Working through substitutions in a minibinder for a Salmonella peptidase C39 domain protein

The starting design is a helical minibinder of 64 residues, modelled with its first and third helices against a peptidase C39 domain-containing protein from Salmonella enterica I.

Target sequence: MTRAAPDVEEVLSERALSQWAQAISYVAGHYRVACSPGSIQANAPWFRGKSRTTALTQLARQAGLSFHAPDIDKTAFSQWRLPLVVELRDGQLLVIEHVNGEDAVDVFVIEEEGQRNRLTLSELLPEILYVAALRPLSALKDSRVDRYISRFKPDWMRELVLQDIRPYLPGRRLSD

Starting design: MSNLDFKKYRAFLADILIEYIEYRFRKGMSKEEASKKIKKKVKGASEEKQELAKQMLKEAEKTF

Computed backbone of the complex, before any changes:
Amino acid sequence: MTRAAPDVEEVLSERALSQWAQAISYVAGHYRVACSPGSIQANAPWFRGKSRTTALTQLARQAGLSFHAPDIDKTAFSQWRLPLVVELRDGQLLVIEHVNGEDAVDVFVIEEEGQRNRLTLSELLPEILYVAALRPLSALKDSRVDRYISRFKPDWMRELVLQDIRPYLPGRRLSD
Amino acid sequence: MSNLDFKKYRAFLADILIEYIEYRFRKGMSKEEASKKIKKKVKGASEEKQELAKQMLKEAEKTF
């Protein structure tokens, strides 16, 4: 019996939506996607009453970003998958930006003035409630991975690329 | 590859494939050089992971 964890579709509070709007704006800035943080923040209450996935997908879209919620384990934080937004069980949002060796990560803490910190990943993992990958919707340069996705491959490899790699890459194209 | 093995090691296999592609196409390594370097890096991993990495690399060499 492997039912999904409770609260996956929980409705976000107005405060949580505001925090997510801030995180979304931060990641948009990371990718230099033109967006109006003030507009995103002002629109966040519009998504009250929607499920978590719907609200965050739509809010991210306003910043020009796609939204993907991957499964979490320690190896999911490889550098090529970053940045990732994480929500801790106490409601705090962090943006993981860099992995340092096997067990340290550099984070940006979502709060009024924002702070950078280095945390121990193995200590952080039990506290993570939710993770999101936010990536530009706009097309970027072609990548060698994207160029080869359409070629003949075994089903499991195609699934791996489409489900476990593609969502972390900017837009539909991979830059070369 | 069994569904259990694929599901259990998805993140690891994705890392292997991305690294192979980086070596081949960003760093200009041959198929043999890229595969050899990855096999050397995964020697510290479990026997299951090493075998899955070998299978991934064999398929990647056919494709890329």
């Amino acid at each position: 019996m492997t039912r999904a964890a409770p609260d996956v579709e929980e409705v976000l509070s107005e405060r949580a939506l505001s925090q997510w709007a801030q995180a979304i704006s931060y990641v948009a800035g990371h990718y230099r996607v033109a967006c109006s943080p003030g507009s995103i923040q002002a629109n966040a209450p519009w998504f009250r009453g929607k499920s978590r996935t719907t609200a965050l997908t739509q809010l991210a879209r306003q910043a020009g970003l796609s939204f993907h919620a991957p499964d979490i384990d320690k190896t999911a934080f490889s550098q090529w998958r970053l940045p990732l937004v994480v929500e801790l069980r106490d409601g705090q949002l962090l943006v993981i930006e860099h992995v340092n060796g096997e067990d340290a990560v550099d984070v940006f803490v979502i709060e009024e003035e924002g702070q950078r910190n280095r945390l121990t990943l193995s200590e952080l993992l039990p506290e993570i409630l939710y993770v999101a990958a936010l990536r530009p919707l706009s097309a970027l340069k072609d990548s060698r991975v994207d160029r080869y996705i359409s070629r003949f491959k075994p089903d499991w490899m195609r699934e791996l690329v489409l489900q476990d790699i593609r969502p972390y890459l900017p837009g539909r194209r991979l830059s070369d | 590859m069994s569904n259990l093995d694929f599901k259990k090691y998805r993140a690891f296999l994705a890392d292997i494939l991305i690294e192979y592609i980086e070596y081949r196409f960003r760093k200009g390594m041959s198929k043999e050089e890229a595969s050899k370097k990855i096999k050397k890096k995964v020697k510290g991993a479990s026997e299951e992971k090493q075998e899955l990495a070998k299978q991934m690399l064999k398929e990647a060499e056919k494709t890329f």

The binder's first helix lays Phe6 and Leu13 on target Leu160, and Ala14, Leu17 and Ile18 on a patch formed by target Trp80 and Ile165. Binder Arg10 and Asp15 form salt bridges with target Asp164 and Arg81, respectively, while the third helix meets target Pro154 and Trp156.

All structures and effects on binding come from a prediction model, and none is measured. Each variant is compared with the parent sequence, the best design up to that point. Residues numbered up to 64 are the binder's, and higher numbers are the target's.

1. Ala60, in the third helix, only grazes target Met157. What does Ala60→Trp do? Prediction: the variant ranks worse. Trp60 reaches target Phe152, but the binder shifts and the first helix loses contacts with Arg81, Val145 and Ile165. The large ring probably fits only by displacing the binder.

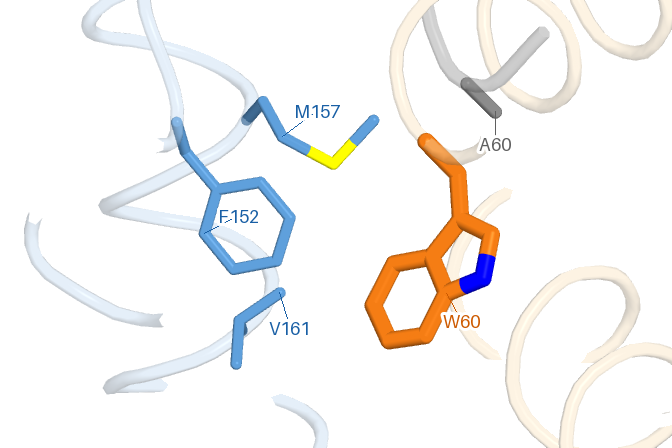
Ala60→Trp near target Phe152, Met157 and Val161, with the old side chain gray, the new one orange and target residues blue. Each close-up shows one of several predicted models, with close polar atoms joined by dashes; the text goes by what most predictions agree on, which may be fewer bonds.

2. Leu17 rests on target Ile165, and Glu59 on Pro154 and Trp156. How does Leu17→Ile/Glu59→Lys fare? Prediction: it underperforms badly in silico. Ile17 keeps its contact, while Lys59 trades its old partners for Met157 and a salt bridge with Asp155. Either the altered branching or the reversed charge could be responsible.

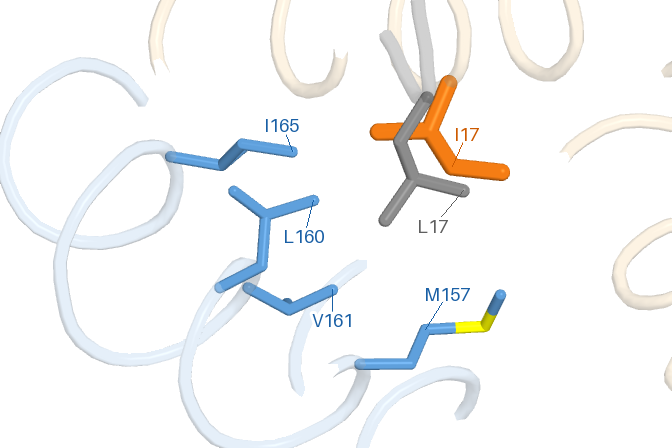
Leu17→Ile near target Leu160, Val161 and Ile165.

3. Ala14 sits against target Trp80 and Ile165. What follows from Ala14→Met? Prediction: modelled binding is sharply reduced, and the binder cannot be placed reliably. The helix probably lies too close to the target here to admit a long side chain, even a hydrophobic one.

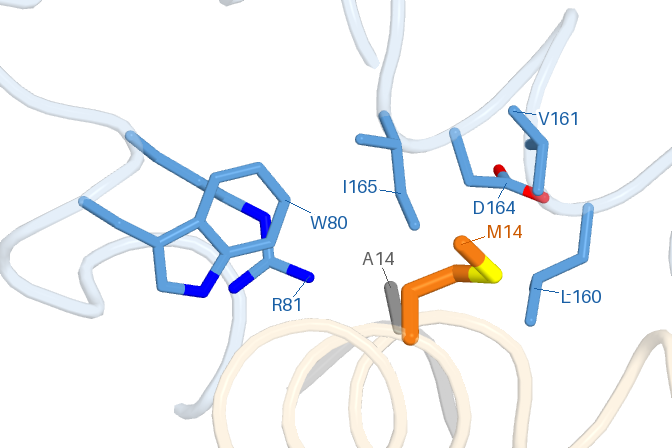
Ala14→Met, laid onto the parent's pose, among target Trp80, Arg81, Asp164 and Ile165.

4. Leu13 leans on target Leu160. What is the effect of Leu13→Ile? Prediction: computed affinity is lower. Ile13 still meets Leu160, but Ile21 loses target Val145. Isoleucine branches nearer the backbone and suits helices less well, which may alter how this one sits.

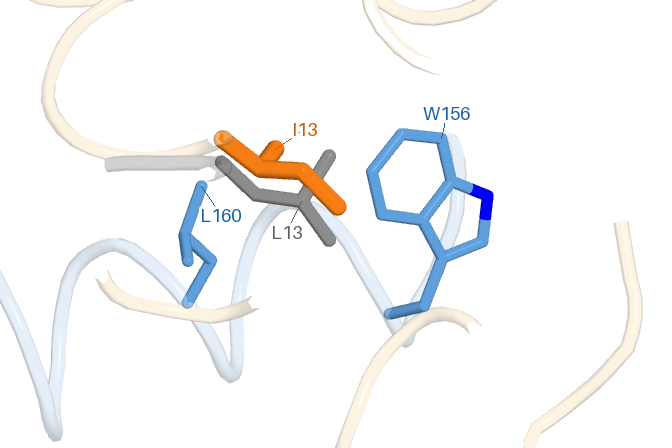
Leu13→Ile beside target Trp156 and Leu160.

5. Phe12, in the first helix, has no lasting contact with the target. What happens with Phe12→Leu? Prediction: it ranks worse. Leucine makes no lasting contact either, so the interface offers no explanation. The ring may help support the binder's own fold.

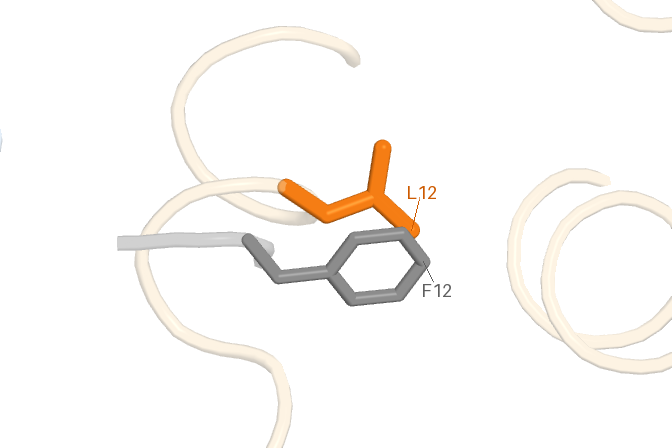
Phe12→Leu, with no target residue near enough to draw.

6. Asp15 hydrogen-bonds to target Ser78 and Trp80 besides pairing with Arg81, and Met56 touches Trp156. How does Asp15→Ser/Met56→Leu compare? Prediction: it ranks far worse, with no dependable pose. Short, neutral serine cannot form the salt bridge, a plausible cause, although Leu56 may contribute.

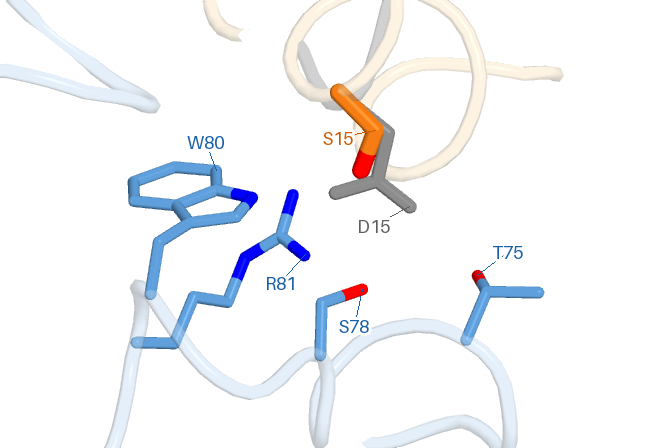
Asp15→Ser, laid onto the parent's pose, near target Ser78, Trp80 and Arg81.

7. Phe6 covers target Leu160, and Ala14 faces Trp80 and Ile165. What comes of Phe6→Leu/Ala14→Glu? Prediction: expected affinity is much lower, and the complex is too uncertain to interpret. Glutamate would bring bulk and charge to a site that already seemed too tight for methionine, but its share cannot be separated from that of Leu6.

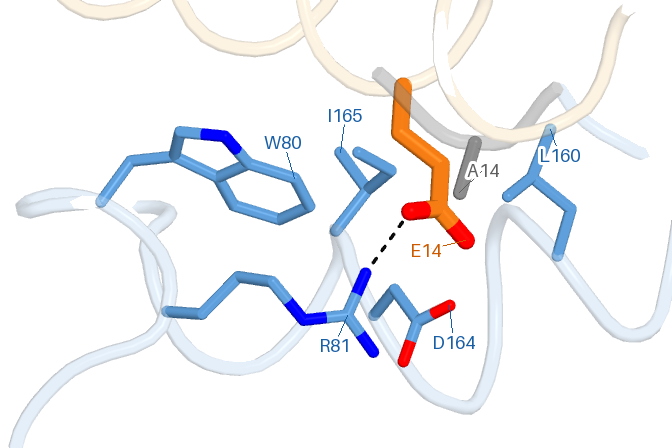
Ala14→Glu among target Trp80, Arg81, Asp164 and Ile165.

8. Ile18 lies against target Trp80 and Ile165. What does Ile18→Met do? Prediction: modelled binding is improved. Met18 keeps both partners and reaches Leu174, although the contacts of Ile21 with Val145 and Phe25 with Tyr148 drop out. A longer, flexible side chain probably fills this hydrophobic patch better. This variant becomes the parent sequence.

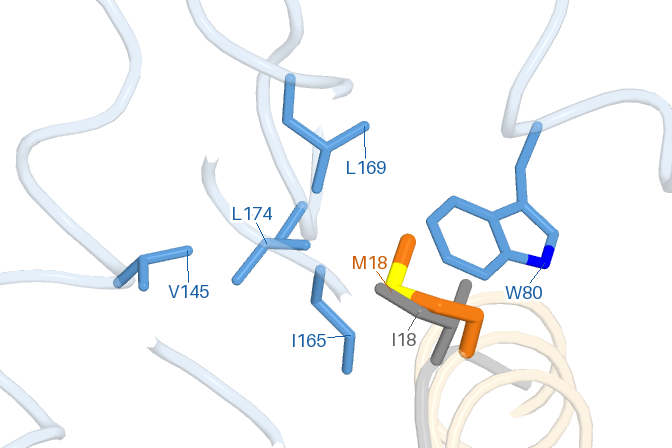
Ile18→Met near target Trp80, Ile165, Leu169 and Leu174.

9. Arg26, in the first helix, just brushes target Asp176. How does Arg26→Glu fare? Prediction: it ranks far worse. Glu26 gains packing and a salt bridge with target Arg144, while Ala11 loses Thr75. These changes do not explain so large a drop, and they show that a new salt bridge is no guarantee of progress.

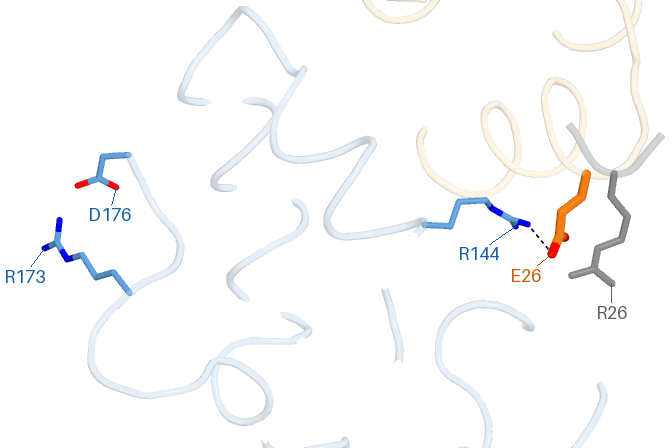
Arg26→Glu near target Arg144, Arg173 and Asp176.

10. Thr63, in the binder's tail, touches target Phe152. What follows from Thr63→Val? Prediction: computed binding is essentially unchanged, and the parent sequence stays. Val63 adds contacts with Tyr148 and Arg151. The two side chains have similar shapes, which may matter more here than polarity.

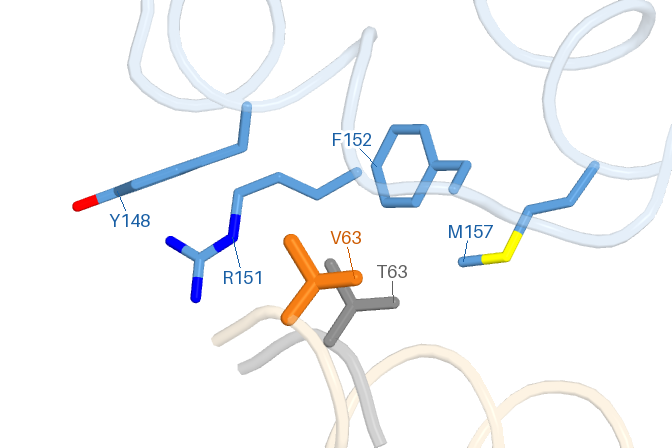
Thr63→Val beside target Tyr148, Arg151 and Phe152.

11. Gln55, in the third helix, makes no consistent target contact, while terminal Phe64 rests on Tyr148 and Phe152. What is the effect of Gln55→Glu/Phe64→Tyr? Prediction: the variant outperforms its parent in silico. Glu55 stays clear of the target, and Tyr64 swaps its packing for a backbone hydrogen bond with Arg151. Leu17 gains Phe152 and Ile21 gains Val145 and Tyr148, while Ala14 loses Ile165 and Glu59 loses Trp156. The rearranged tail may let the first helix settle better, but neither substitution can be credited alone. Both are carried into the new parent sequence.

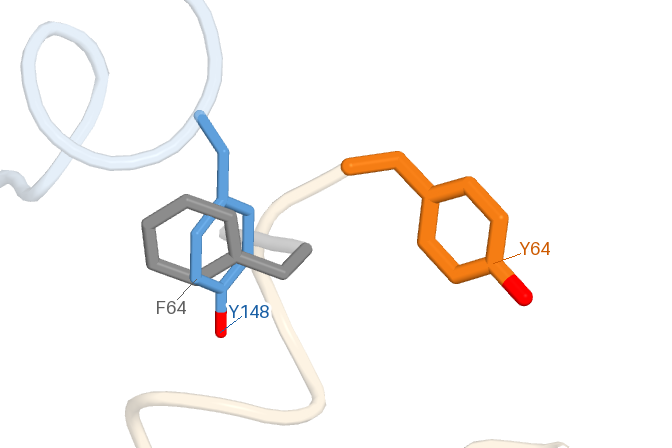
Phe64→Tyr beside target Tyr148, with the old binder laid onto the new pose.

12. Ala60 now has a backbone hydrogen bond with target Tyr148. What does Ala60→Trp do in this setting? Prediction: modelled affinity is much lower. Trp60 lies on Met157 without that bond, and the first helix gives up contacts with Arg144, Val145 and Phe152 while gaining some elsewhere. Results in both backgrounds suggest too little room for tryptophan.

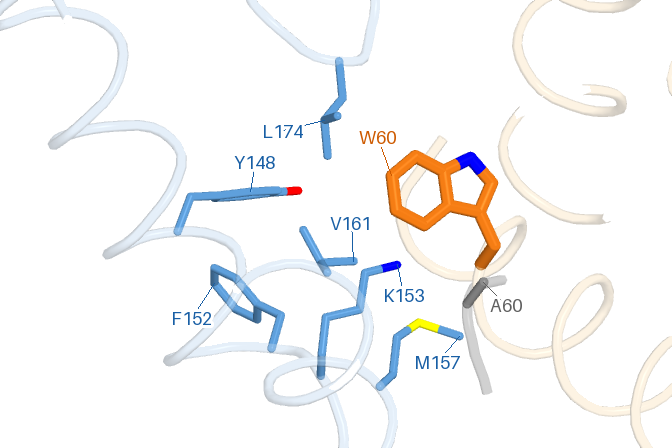
Ala60→Trp near target Tyr148, Phe152 and Met157.

13. Glu59 now touches target Pro154 and Met157. How does Glu59→Arg compare? Prediction: it underperforms by a wide margin in silico. Arg59 forms a salt bridge with Asp155 and lies against Trp156 and Met157, but leaves Pro154. As with lysine, the new ion pair apparently fails to replace what glutamate provides.

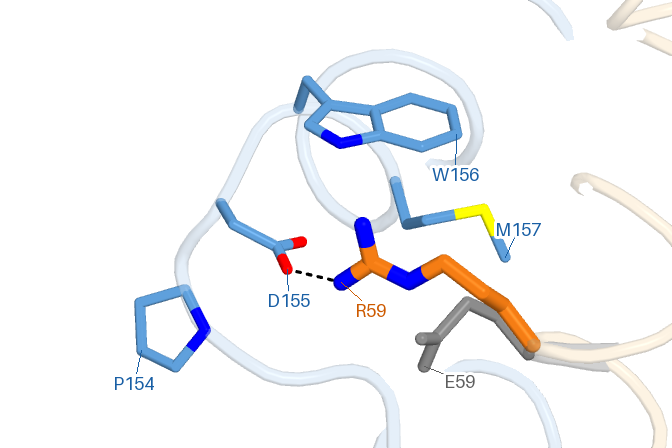
Glu59→Arg beside target Pro154, Asp155, Trp156 and Met157.

14. Phe6 now spans target Trp156, Glu159 and Leu160, and Asp15 still engages Ser78, Trp80 and Arg81. What happens with Phe6→His/Asp15→Thr? Prediction: computed binding is greatly reduced. His6 holds no lasting contact, and Thr15 manages only a hydrogen bond to Arg81. The binder moves, and Arg10 loses its salt bridge with Asp164. A hydrophobic anchor and a charged one are probably weakened together, so their separate costs are unknown.

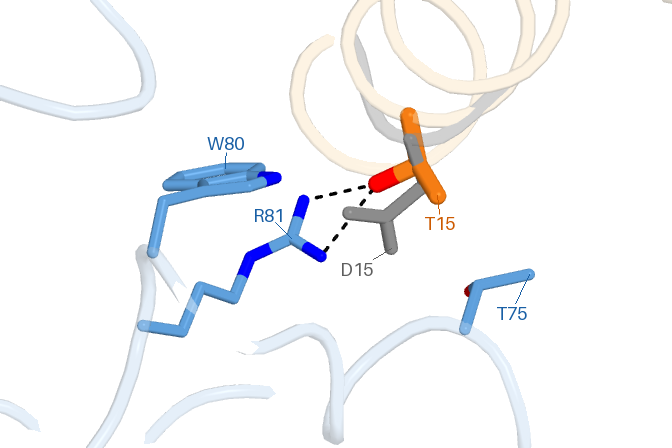
Asp15→Thr near target Thr75, Trp80 and Arg81, with the old binder laid onto the new pose.

15. With Glu59 against target Pro154 and Met157, what comes of Glu59→Leu? Prediction: it ranks far worse. Leu59 meets Trp156 and Met157 but misses Pro154. Lysine, arginine and leucine all remove both the negative charge and the proline contact, so either feature may be what this position needs.

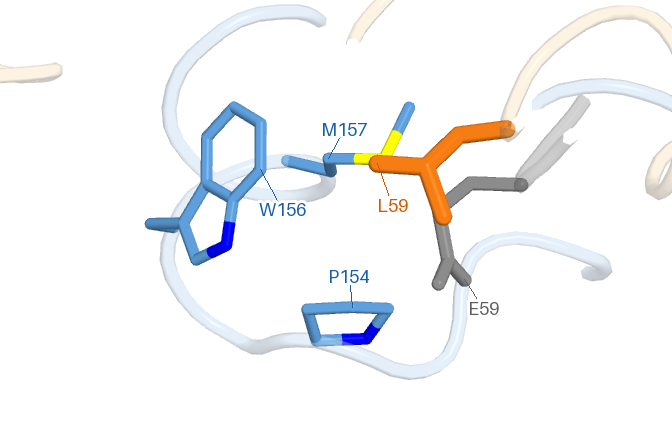
Glu59→Leu beside target Pro154, Trp156 and Met157.

16. Arg26 now has no stable target contact, and Tyr64 has its backbone hydrogen bond with Arg151. How does Arg26→Val/Tyr64→Leu fare? Prediction: expected affinity is about level, and the parent sequence is kept. Val26 stays off the target, while Leu64 exchanges the hydrogen bond for packing on Tyr148 and Phe152. Gains and losses elsewhere may balance, and neither arginine nor tyrosine appears indispensable.

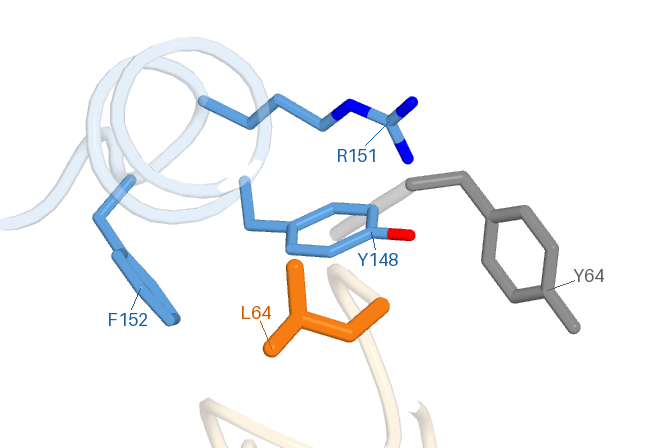
Tyr64→Leu near target Tyr148, Arg151 and Phe152.

The best design overall carries Ile18→Met/Gln55→Glu/Phe64→Tyr. It ranks far better than the start, and its interface is predicted with confidence.

Final design: MSNLDFKKYRAFLADILMEYIEYRFRKGMSKEEASKKIKKKVKGASEEKQELAKEMLKEAEKTY

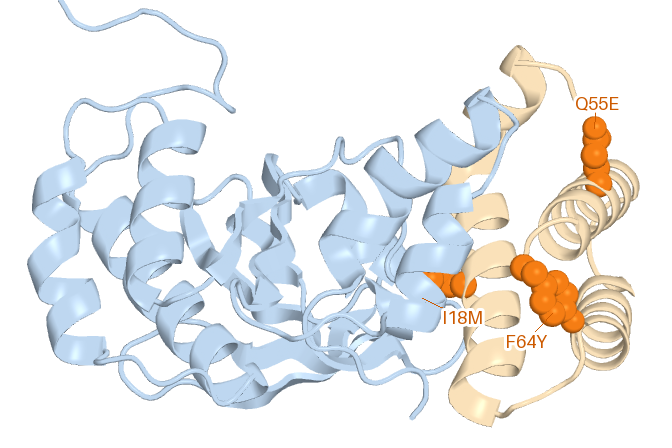
The final complex, with the target pale blue, the binder pale orange and side chains that differ from the start as orange spheres.

The predictions favor a binder whose first helix presents a hydrophobic face to this target. That means a small residue at 14 against Trp80, flexible methionine at 18 reaching Trp80, Ile165 and Leu169, and leucine over isoleucine at 13 against Leu160. Phe6, Leu17, Ile21 and Phe25 extend this face in the final model, while Arg10 and Asp15 pair with target Asp164 and Arg81, though none of these was changed alone. In the third helix, the predictions favor glutamate at 59 beside Pro154 and alanine at 60. The tail at 63 and 64 appears more tolerant.

They disfavor bulk at 14 or 60, basic or leucine replacements at 59, glutamate at 26, leucine in place of Phe12, and the paired changes that remove Asp15. Extra contacts, even salt bridges, do not by themselves mean better predicted binding.